# Mutating a nanobody against a Clan AA aspartic protease

The target is a Clan AA aspartic protease from Thermoprotei.

Target sequence: MAFHVGITFAEVEISGRRYRALVDTGFNGELVVSRRVAEEAGLRPFRTRERVLADGRVVKTGVAVAVVKINGEETEAFVEILDELPLDVLIGVYALERLGYVVDPRTGRLEKIGMYLI

Starting nanobody, numbered sequentially rather than by an antibody scheme: QVQLQESGGGLVQPGGSLRLSCAASGSIKGPYVMGWYRQAPGKQREPVAISDVGGSTDYAEPVKGRFTISRDNAQNKVYLQMNSLKPEDTAVYYCWLLISMFLDLSWGQGTQVTVSS

Predicted complex (target, then binder):
């Protein structure tokens, strides 16, 4: 477990719009988008969330639900809106697990878990 | 709180090079991603380059092949080597850092790059 997992990029479709997403295994959540992406995709927050930052400060983020497509597979996912995110989309491990993917810790590539079932 | 300080900006002629540096200080807890944004006068800010802790990189199309991002994880620094500079690269360049576990985002104050005869 004492290795540094690389992060890969993937294409994601959110409400019919395509984005390049950073897959970040350091983030234990589903999806995070910038305000620009949330506006372009028509995301409507249904609640706010309080996040405790690394130094103890508390900030609020919006939470929406959207239909997302990753590698041709659709699901509904929670999407957190971080207004100043300097990326279009961040994908956390919970979204990958929902779709049956794992990041290969040696290569940083996505690998489909179902390939190990007979 | 993480503080970011950019340096290395300045005035350069077209075709020239500059190297920007960004030093992170403070308590950085866990894996983090660093990158560069820029904002030209009268325009919206735009991404430039990103580097994760594992060394994966990505570049905005206008700078691909001319700019190279690198990082020194031991010193918590990121660099932007800018070659073949063009007048359209004139902007304030901002460093940013995201601590992944907390979605804890920090921005630098910016450093001016001016490409002009």
């Amino acid at each position: 477990m004492a290795f540094h997992v690389g992060i890969t990029f993937a294409e994601v479709e959110i409400s019919g719009r395509r984005y390049r997403a950073l897959v970040d295994t350091g983030f234990n959540g589903e999806l995070v988008v910038s305000r620009r992406v949330a506006e372009e995709a028509g995301l409507r927050p249904f609640r706010t969330r309080e996040r405790v930052l690394a130094d103890g400060r508390v900030v609020k983020t919006g939470v929406a639900v959207a239909v997302v497509k990753i590698n041709g597979e659709e699901t509904e996912a929670f999407v957190e809106i971080l207004d100043e995110l300097p990326l279009d989309v961040l994908i956390g491990v919970y979204a990958l697990e929902r779709l049956g993917y794992v990041v290969d810790p040696r290569t940083g590539r996505l690998e489909k878990i179902g390939m190990y079932l007979i | 709180q993480v503080q970011l300080q950019e340096s290395g900006g300045g005035l350069v002629q077209p075709g020239g090079s500059l190297r920007l540096s960004c030093a992170a200080s403070g308590s950085i807890k866990g894996p983090y991603v660093m990158g560069w944004y820029r904002q030209a006068p009268g325009k919206q800010r735009e991404p430039v380059a990103i580097s994760d802790v594992g060394g994966s990189t990505d570049y905005a199309e206008p700078v691909k092949g001319r700019f190279t991002i690198s990082r020194d994880n031991a010193q918590n620094k990121v660099y932007l080597q800018m070659n073949s500079l063009k007048p359209e690269d004139t902007a304030v360049y901002y460093c940013w850092l995201l601590i992944s576990m907390f979605l804890d985002l920090s921005w630098g104050q910016g450093t001016q790059v001016t490409v002009s005869s």

Every structure and outcome here is a computed prediction, and none comes from an assay.

## Candidate 1

What does V53G+S56E, in the binder's CDR2, do to the starting design?

Predicted affinity falls sharply. S56 lies against target I7 and hydrogen-bonds to its backbone, whereas E56 only grazes target F9. G53 gives up a faint contact with target V5. The pose shifts, and binder D52 also loses its bond to the I7 backbone. Losing this grip on the strand may explain the fall, though neither mutation is isolated. The starting design remains the incumbent.

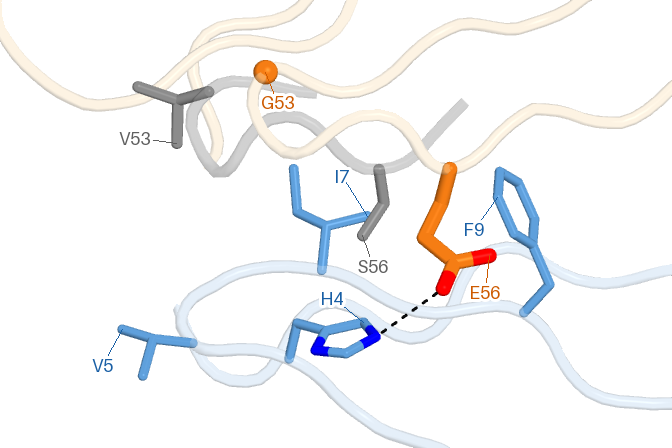
V53G+S56E near target H4, V5, I7 and F9, with old side chains gray, new ones orange and target residues blue. Dashes in these pictures mark polar contacts in a single prediction; the text counts only contacts that most of the models share.

## Candidate 2

How does the design respond to L103A in CDR3?

The mutation is predicted to be very damaging. L103 rests against target F27, V32 and R51, while alanine merely brushes target A54 in a shifted pose. Its binder neighbors F102 and D104 lose packing too, which suggests that leucine's nonpolar bulk anchors the loop.

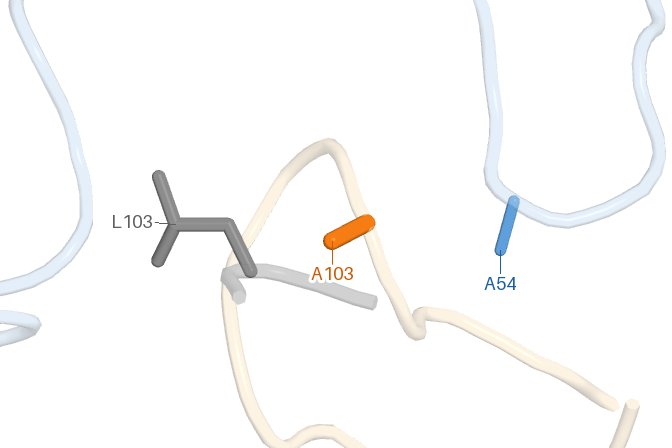
L103A near target A54, with the old binder laid onto the new pose.

## Candidate 3

What follows from D52T+L98F, which changes both CDR2 and CDR3?

The pair is predicted to diminish binding. T52 packs against target I7 and F9 but lacks aspartate's bond to the I7 backbone. F98 meets target L85, L87 and L90, a patch that leucine hardly reaches. However, the pose shifts, parting binder W96 from target L87 and binder S100 from target G26. These losses may outweigh the added packing.

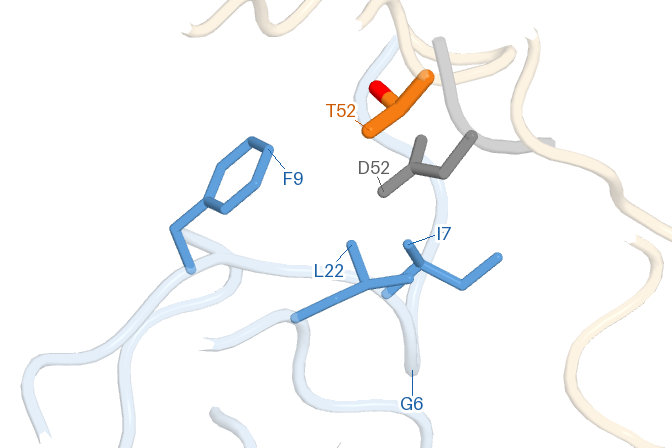
D52T with target G6, I7, F9 and L22.

## Candidate 4

How does S56Y+L103G compare with the incumbent?

It is predicted to be very harmful. Y56 trades serine's bond to the target I7 backbone for one to target R20, and lies against I7 and F9. G103 loses leucine's hold on target F27, V32 and R51, and the pose moves. Given the result of L103A, the missing leucine could account for this, leaving tyrosine's own effect unknown.

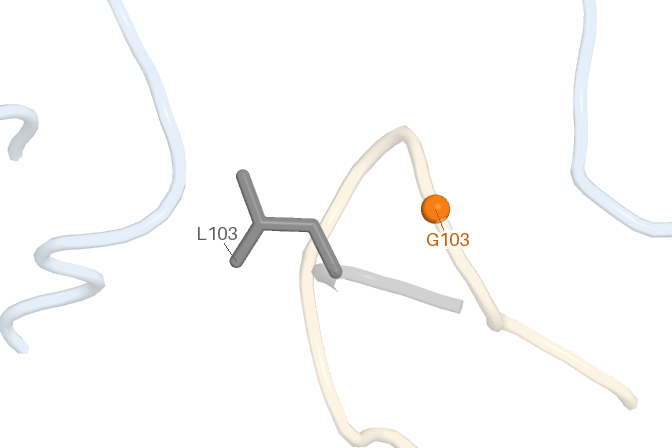
L103G with the old binder laid onto the new pose and no target residue close enough to draw.

## Candidate 5

What happens when CDR3 takes S100Q+L105Y?

Predicted affinity falls steeply. S100 hydrogen-bonds to target D24, which the longer glutamine only skims. Y105 keeps leucine's contacts with target E84 and P86 and adds target L53, L82 and a backbone bond to R57. Yet binder F102 loses target L53, and binder L103 loses target V32. Either the lost bond or crowding by tyrosine could be responsible.

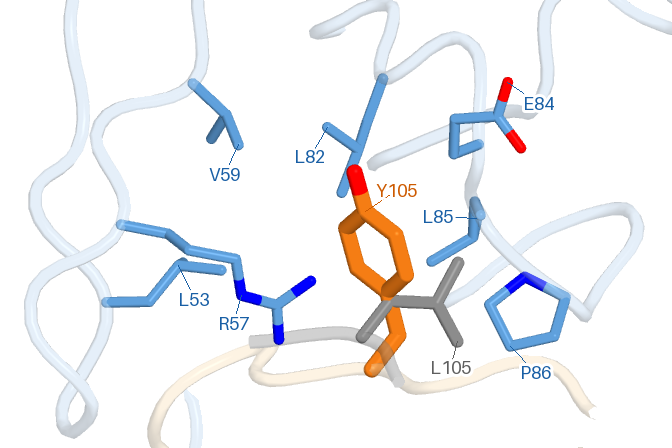
L105Y among target L53, R57, L82, E84 and P86.

## Candidate 6

What is the effect of V33H+F102N, which makes two nonpolar positions polar?

The pair is predicted to boost binding and becomes the incumbent. In CDR1, H33 keeps valine's contact with target L22 and adds a hydrogen bond to target D24. N102 exchanges phenylalanine's packing against target L53 and A54 for hydrogen bonds to target R51 and the V52 backbone. Satisfying these polar groups plausibly helps, although binder D52 lets go of target I7. The credit cannot be divided between the mutations.

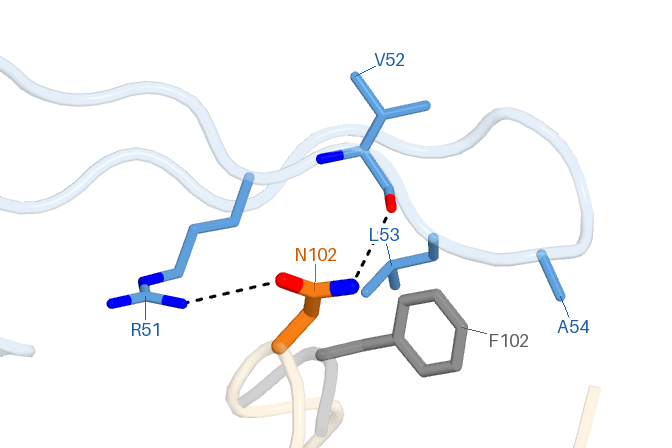
F102N beside target R51, V52, L53 and A54.

## Candidate 7

How does the new incumbent fare with L98F+L105V?

Predicted affinity rises, and both mutations are carried forward. Where L98 only grazes target L85 and L90, F98 packs against both and against P86, a nonpolar patch suited to an aromatic ring. V105 retains leucine's contacts with target E84 and P86. Nearby, binder N102 loses its bond to target R51 but gains contact with L53. Either mutation could supply the benefit.

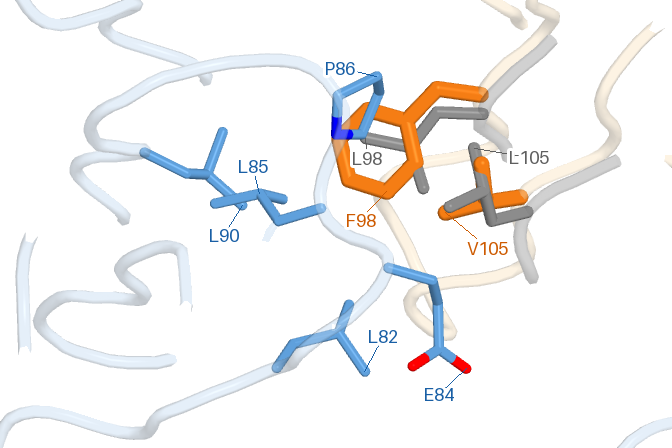
L98F+L105V with target L82, E84, L85, P86 and L90.

## Candidate 8

What comes of I50L+F98N?

The combination is predicted to be severely damaging. In the incumbent, I50 touches target F9, and F98 covers target L85, P86 and L90. The candidate has no reliable modelled pose, so its contacts cannot be read. A polar amide probably suits that nonpolar patch poorly, but the altered branching at binder position 50 may also matter.

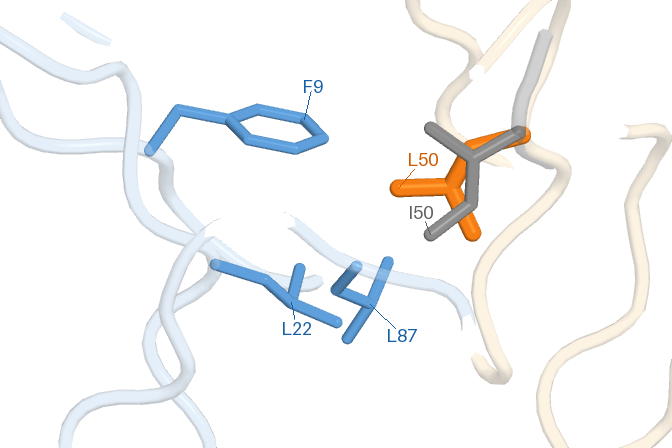
I50L near target F9, L22 and L87.

## Candidate 9

Does T57R, which adds a positive charge to CDR2, make a difference?

It is predicted to be harmless, with no clear gain, so the incumbent stays. Threonine and arginine each make only glancing contact with target F9, suggesting that this side chain contributes little to the interface.

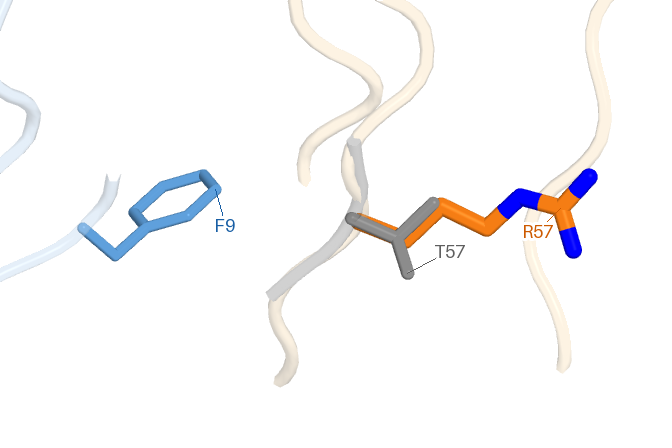
T57R beside target F9.

## Candidate 10

Where does I50L+F98R leave the design?

Predicted affinity falls drastically. No dependable pose emerges to show what replaces the contacts of I50 with target F9, or of F98 with target L85, P86 and L90. Burying a charge among nonpolar side chains is generally costly. Still, this candidate shares I50L with candidate 8, so neither isolates position 98.

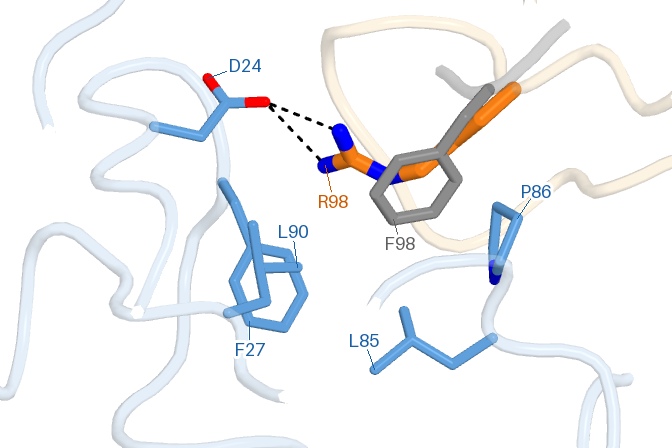
F98R with target D24, F27, L85, P86 and L90.

## Candidate 11

What does H33N change?

The mutation is predicted to be tolerated, leaving binding about level, and the incumbent keeps H33. Asparagine gives up histidine's packing against target L22 but preserves the hydrogen bond to target D24, against which binder S100 now also packs. The bond may therefore matter more than the ring.

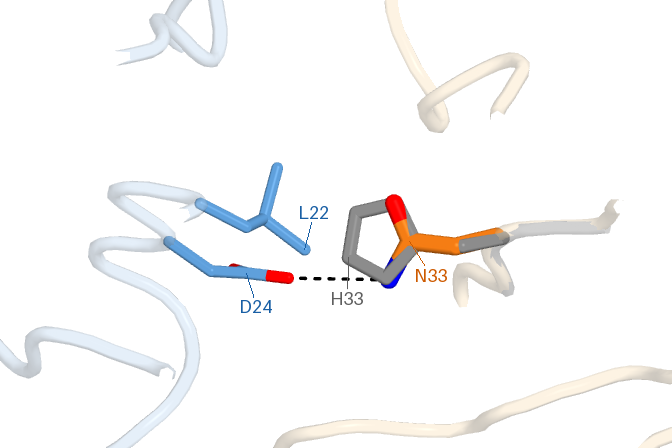
H33N next to target L22 and D24.

## Candidate 12

What is the net result of D52L+L103G?

It is predicted to be harmful. L52 lies against target I7, F9 and L22, a surface that D52 scarcely reaches in the incumbent. G103, however, surrenders leucine's packing against target F27, V32 and R51, leaving faint contacts with F27 and L82. As in the earlier truncations of L103, that loss probably dominates.

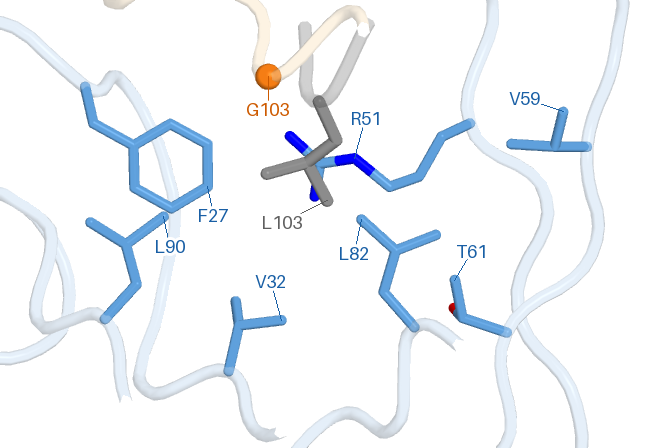
L103G amid target F27, V32, R51 and L82.

## Candidate 13

How does S56D+F98V turn out?

These mutations are predicted to diminish binding. S56 only brushes target F9, whereas D56 contacts target T8 and hydrogen-bonds to it. V98 keeps target P86 but no longer packs against L85 or L90. Binder Y37 also loses target P86, and binder L103 loses target R51. Valine may be too short for the patch, though S56D could share the blame.

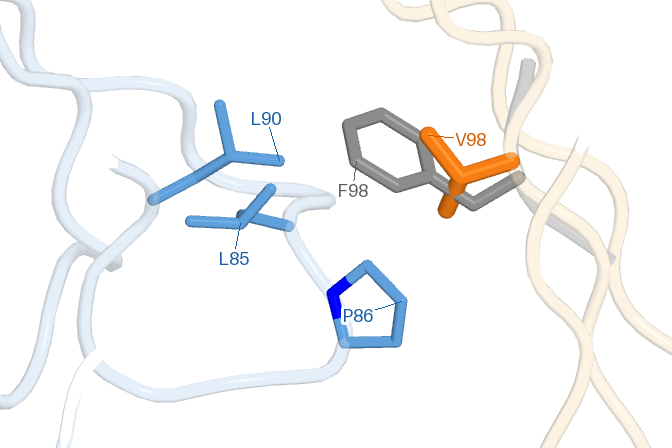
F98V facing target L85, P86 and L90.

## Candidate 14

What does F98T do on its own?

It is predicted to be highly damaging. Of the ring's contacts with target L85, P86 and L90, threonine retains only a light touch on P86. Binder L103 and D104 pick up other contacts, apparently without compensating. This single mutation shows that position 98 matters, probably because a small polar side chain leaves the nonpolar patch uncovered.

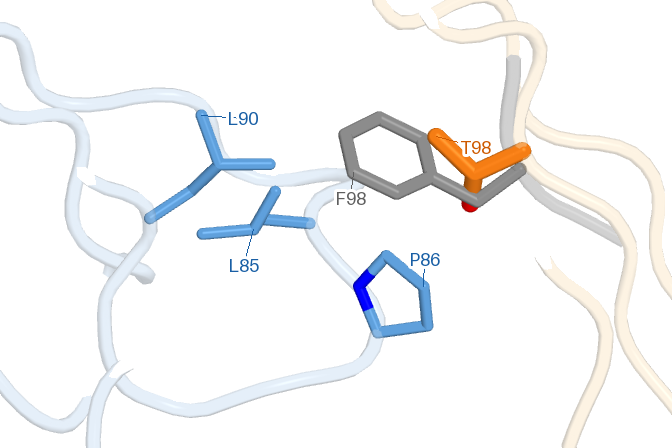
F98T facing target L85, P86 and L90.

## Candidate 15

How does the incumbent respond to D52T alone?

The mutation is predicted to be helpful and is carried forward. D52 hardly touches target F9 and L22, while T52 packs against target I7 and F9. Binder W107 also gains a hydrogen bond to the backbone of target E84. An uncharged side chain with a methyl group plausibly suits I7 and F9 better than a carboxylate.

Candidate 3 loses with the same T52 and F98, so context matters. One possible reason is that D52 there has a bond to the target backbone to forfeit, while here that bond is already gone.

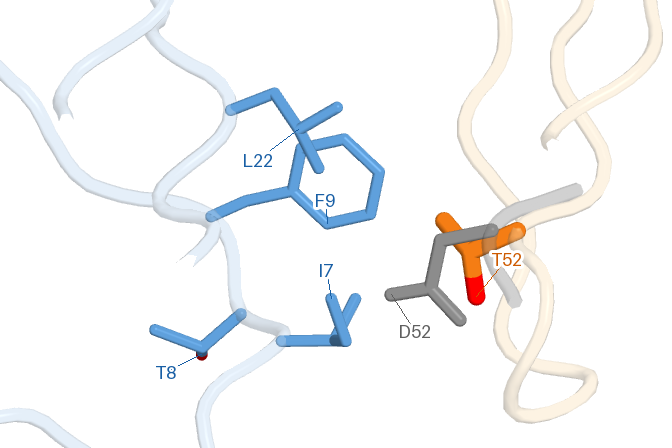
D52T with target I7, T8, F9 and L22.

## Candidate 16

What happens when F98L restores the original residue?

Predicted affinity is essentially unchanged, and the incumbent keeps F98. Phenylalanine now packs against target L85, P86, L87 and L90, whereas leucine only skims P86 and L87. The contacts do not explain the tie. Leucine may be large and nonpolar enough, which cautions against crediting candidate 7's gain to L98F alone.

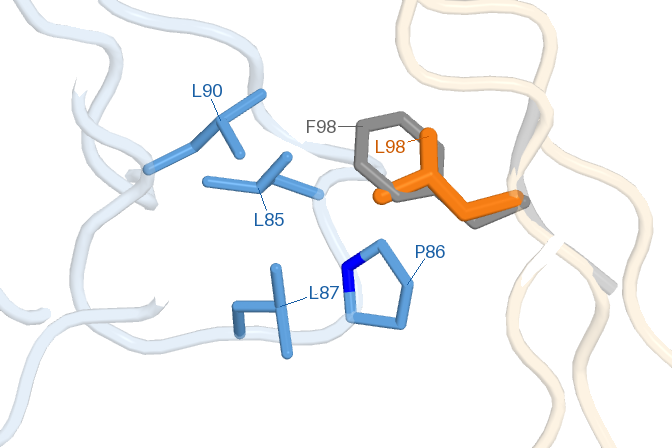
F98L beside target L85, P86, L87 and L90.

## The final design

The best design is candidate 15, which carries V33H+D52T+L98F+F102N+L105V. Its predicted binding is far stronger than that of the start, and its interface is modelled with confidence.

Final sequence: QVQLQESGGGLVQPGGSLRLSCAASGSIKGPYHMGWYRQAPGKQREPVAISTVGGSTDYAEPVKGRFTISRDNAQNKVYLQMNSLKPEDTAVYYCWLFISMNLDVSWGQGTQVTVSS

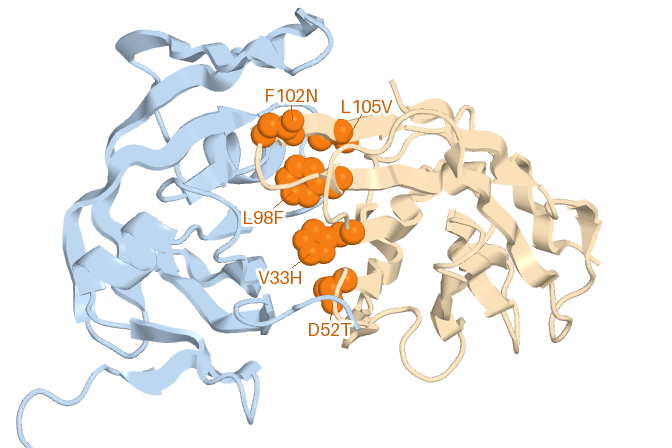
The whole final complex, with the target pale blue, the binder pale orange and side chains that differ from the start as orange spheres.

## What this target wants from a binder

The predictions favor two sizable nonpolar side chains in the binder's CDR3. One is leucine at 103, against target F27, V32 and R51. The other is phenylalanine or leucine at 98, facing target L85, P86, L87 and L90. Binder Y37, W96, V105 and W107 add further packing around target P86.

Near target D24, they favor hydrogen-bond donors: histidine or asparagine at binder position 33, alongside S100. In the final context, they prefer threonine to aspartate at binder position 52, against target I7 and F9. N102 and V105 each belong to a pair predicted to be advantageous, but neither is tested alone. Binder position 57 accepts either threonine or arginine.

The clearest things to avoid are alanine or glycine at 103 and a small polar residue such as threonine at 98. Valine, asparagine and arginine at 98 also fare badly, though only in pairs. The same reservation applies to I50L, V53G, S100Q, L105Y and the replacements of S56. Extra contacts alone do not ensure a predicted gain, especially when they come with a shifted pose or a weaker hold at 98 or 103.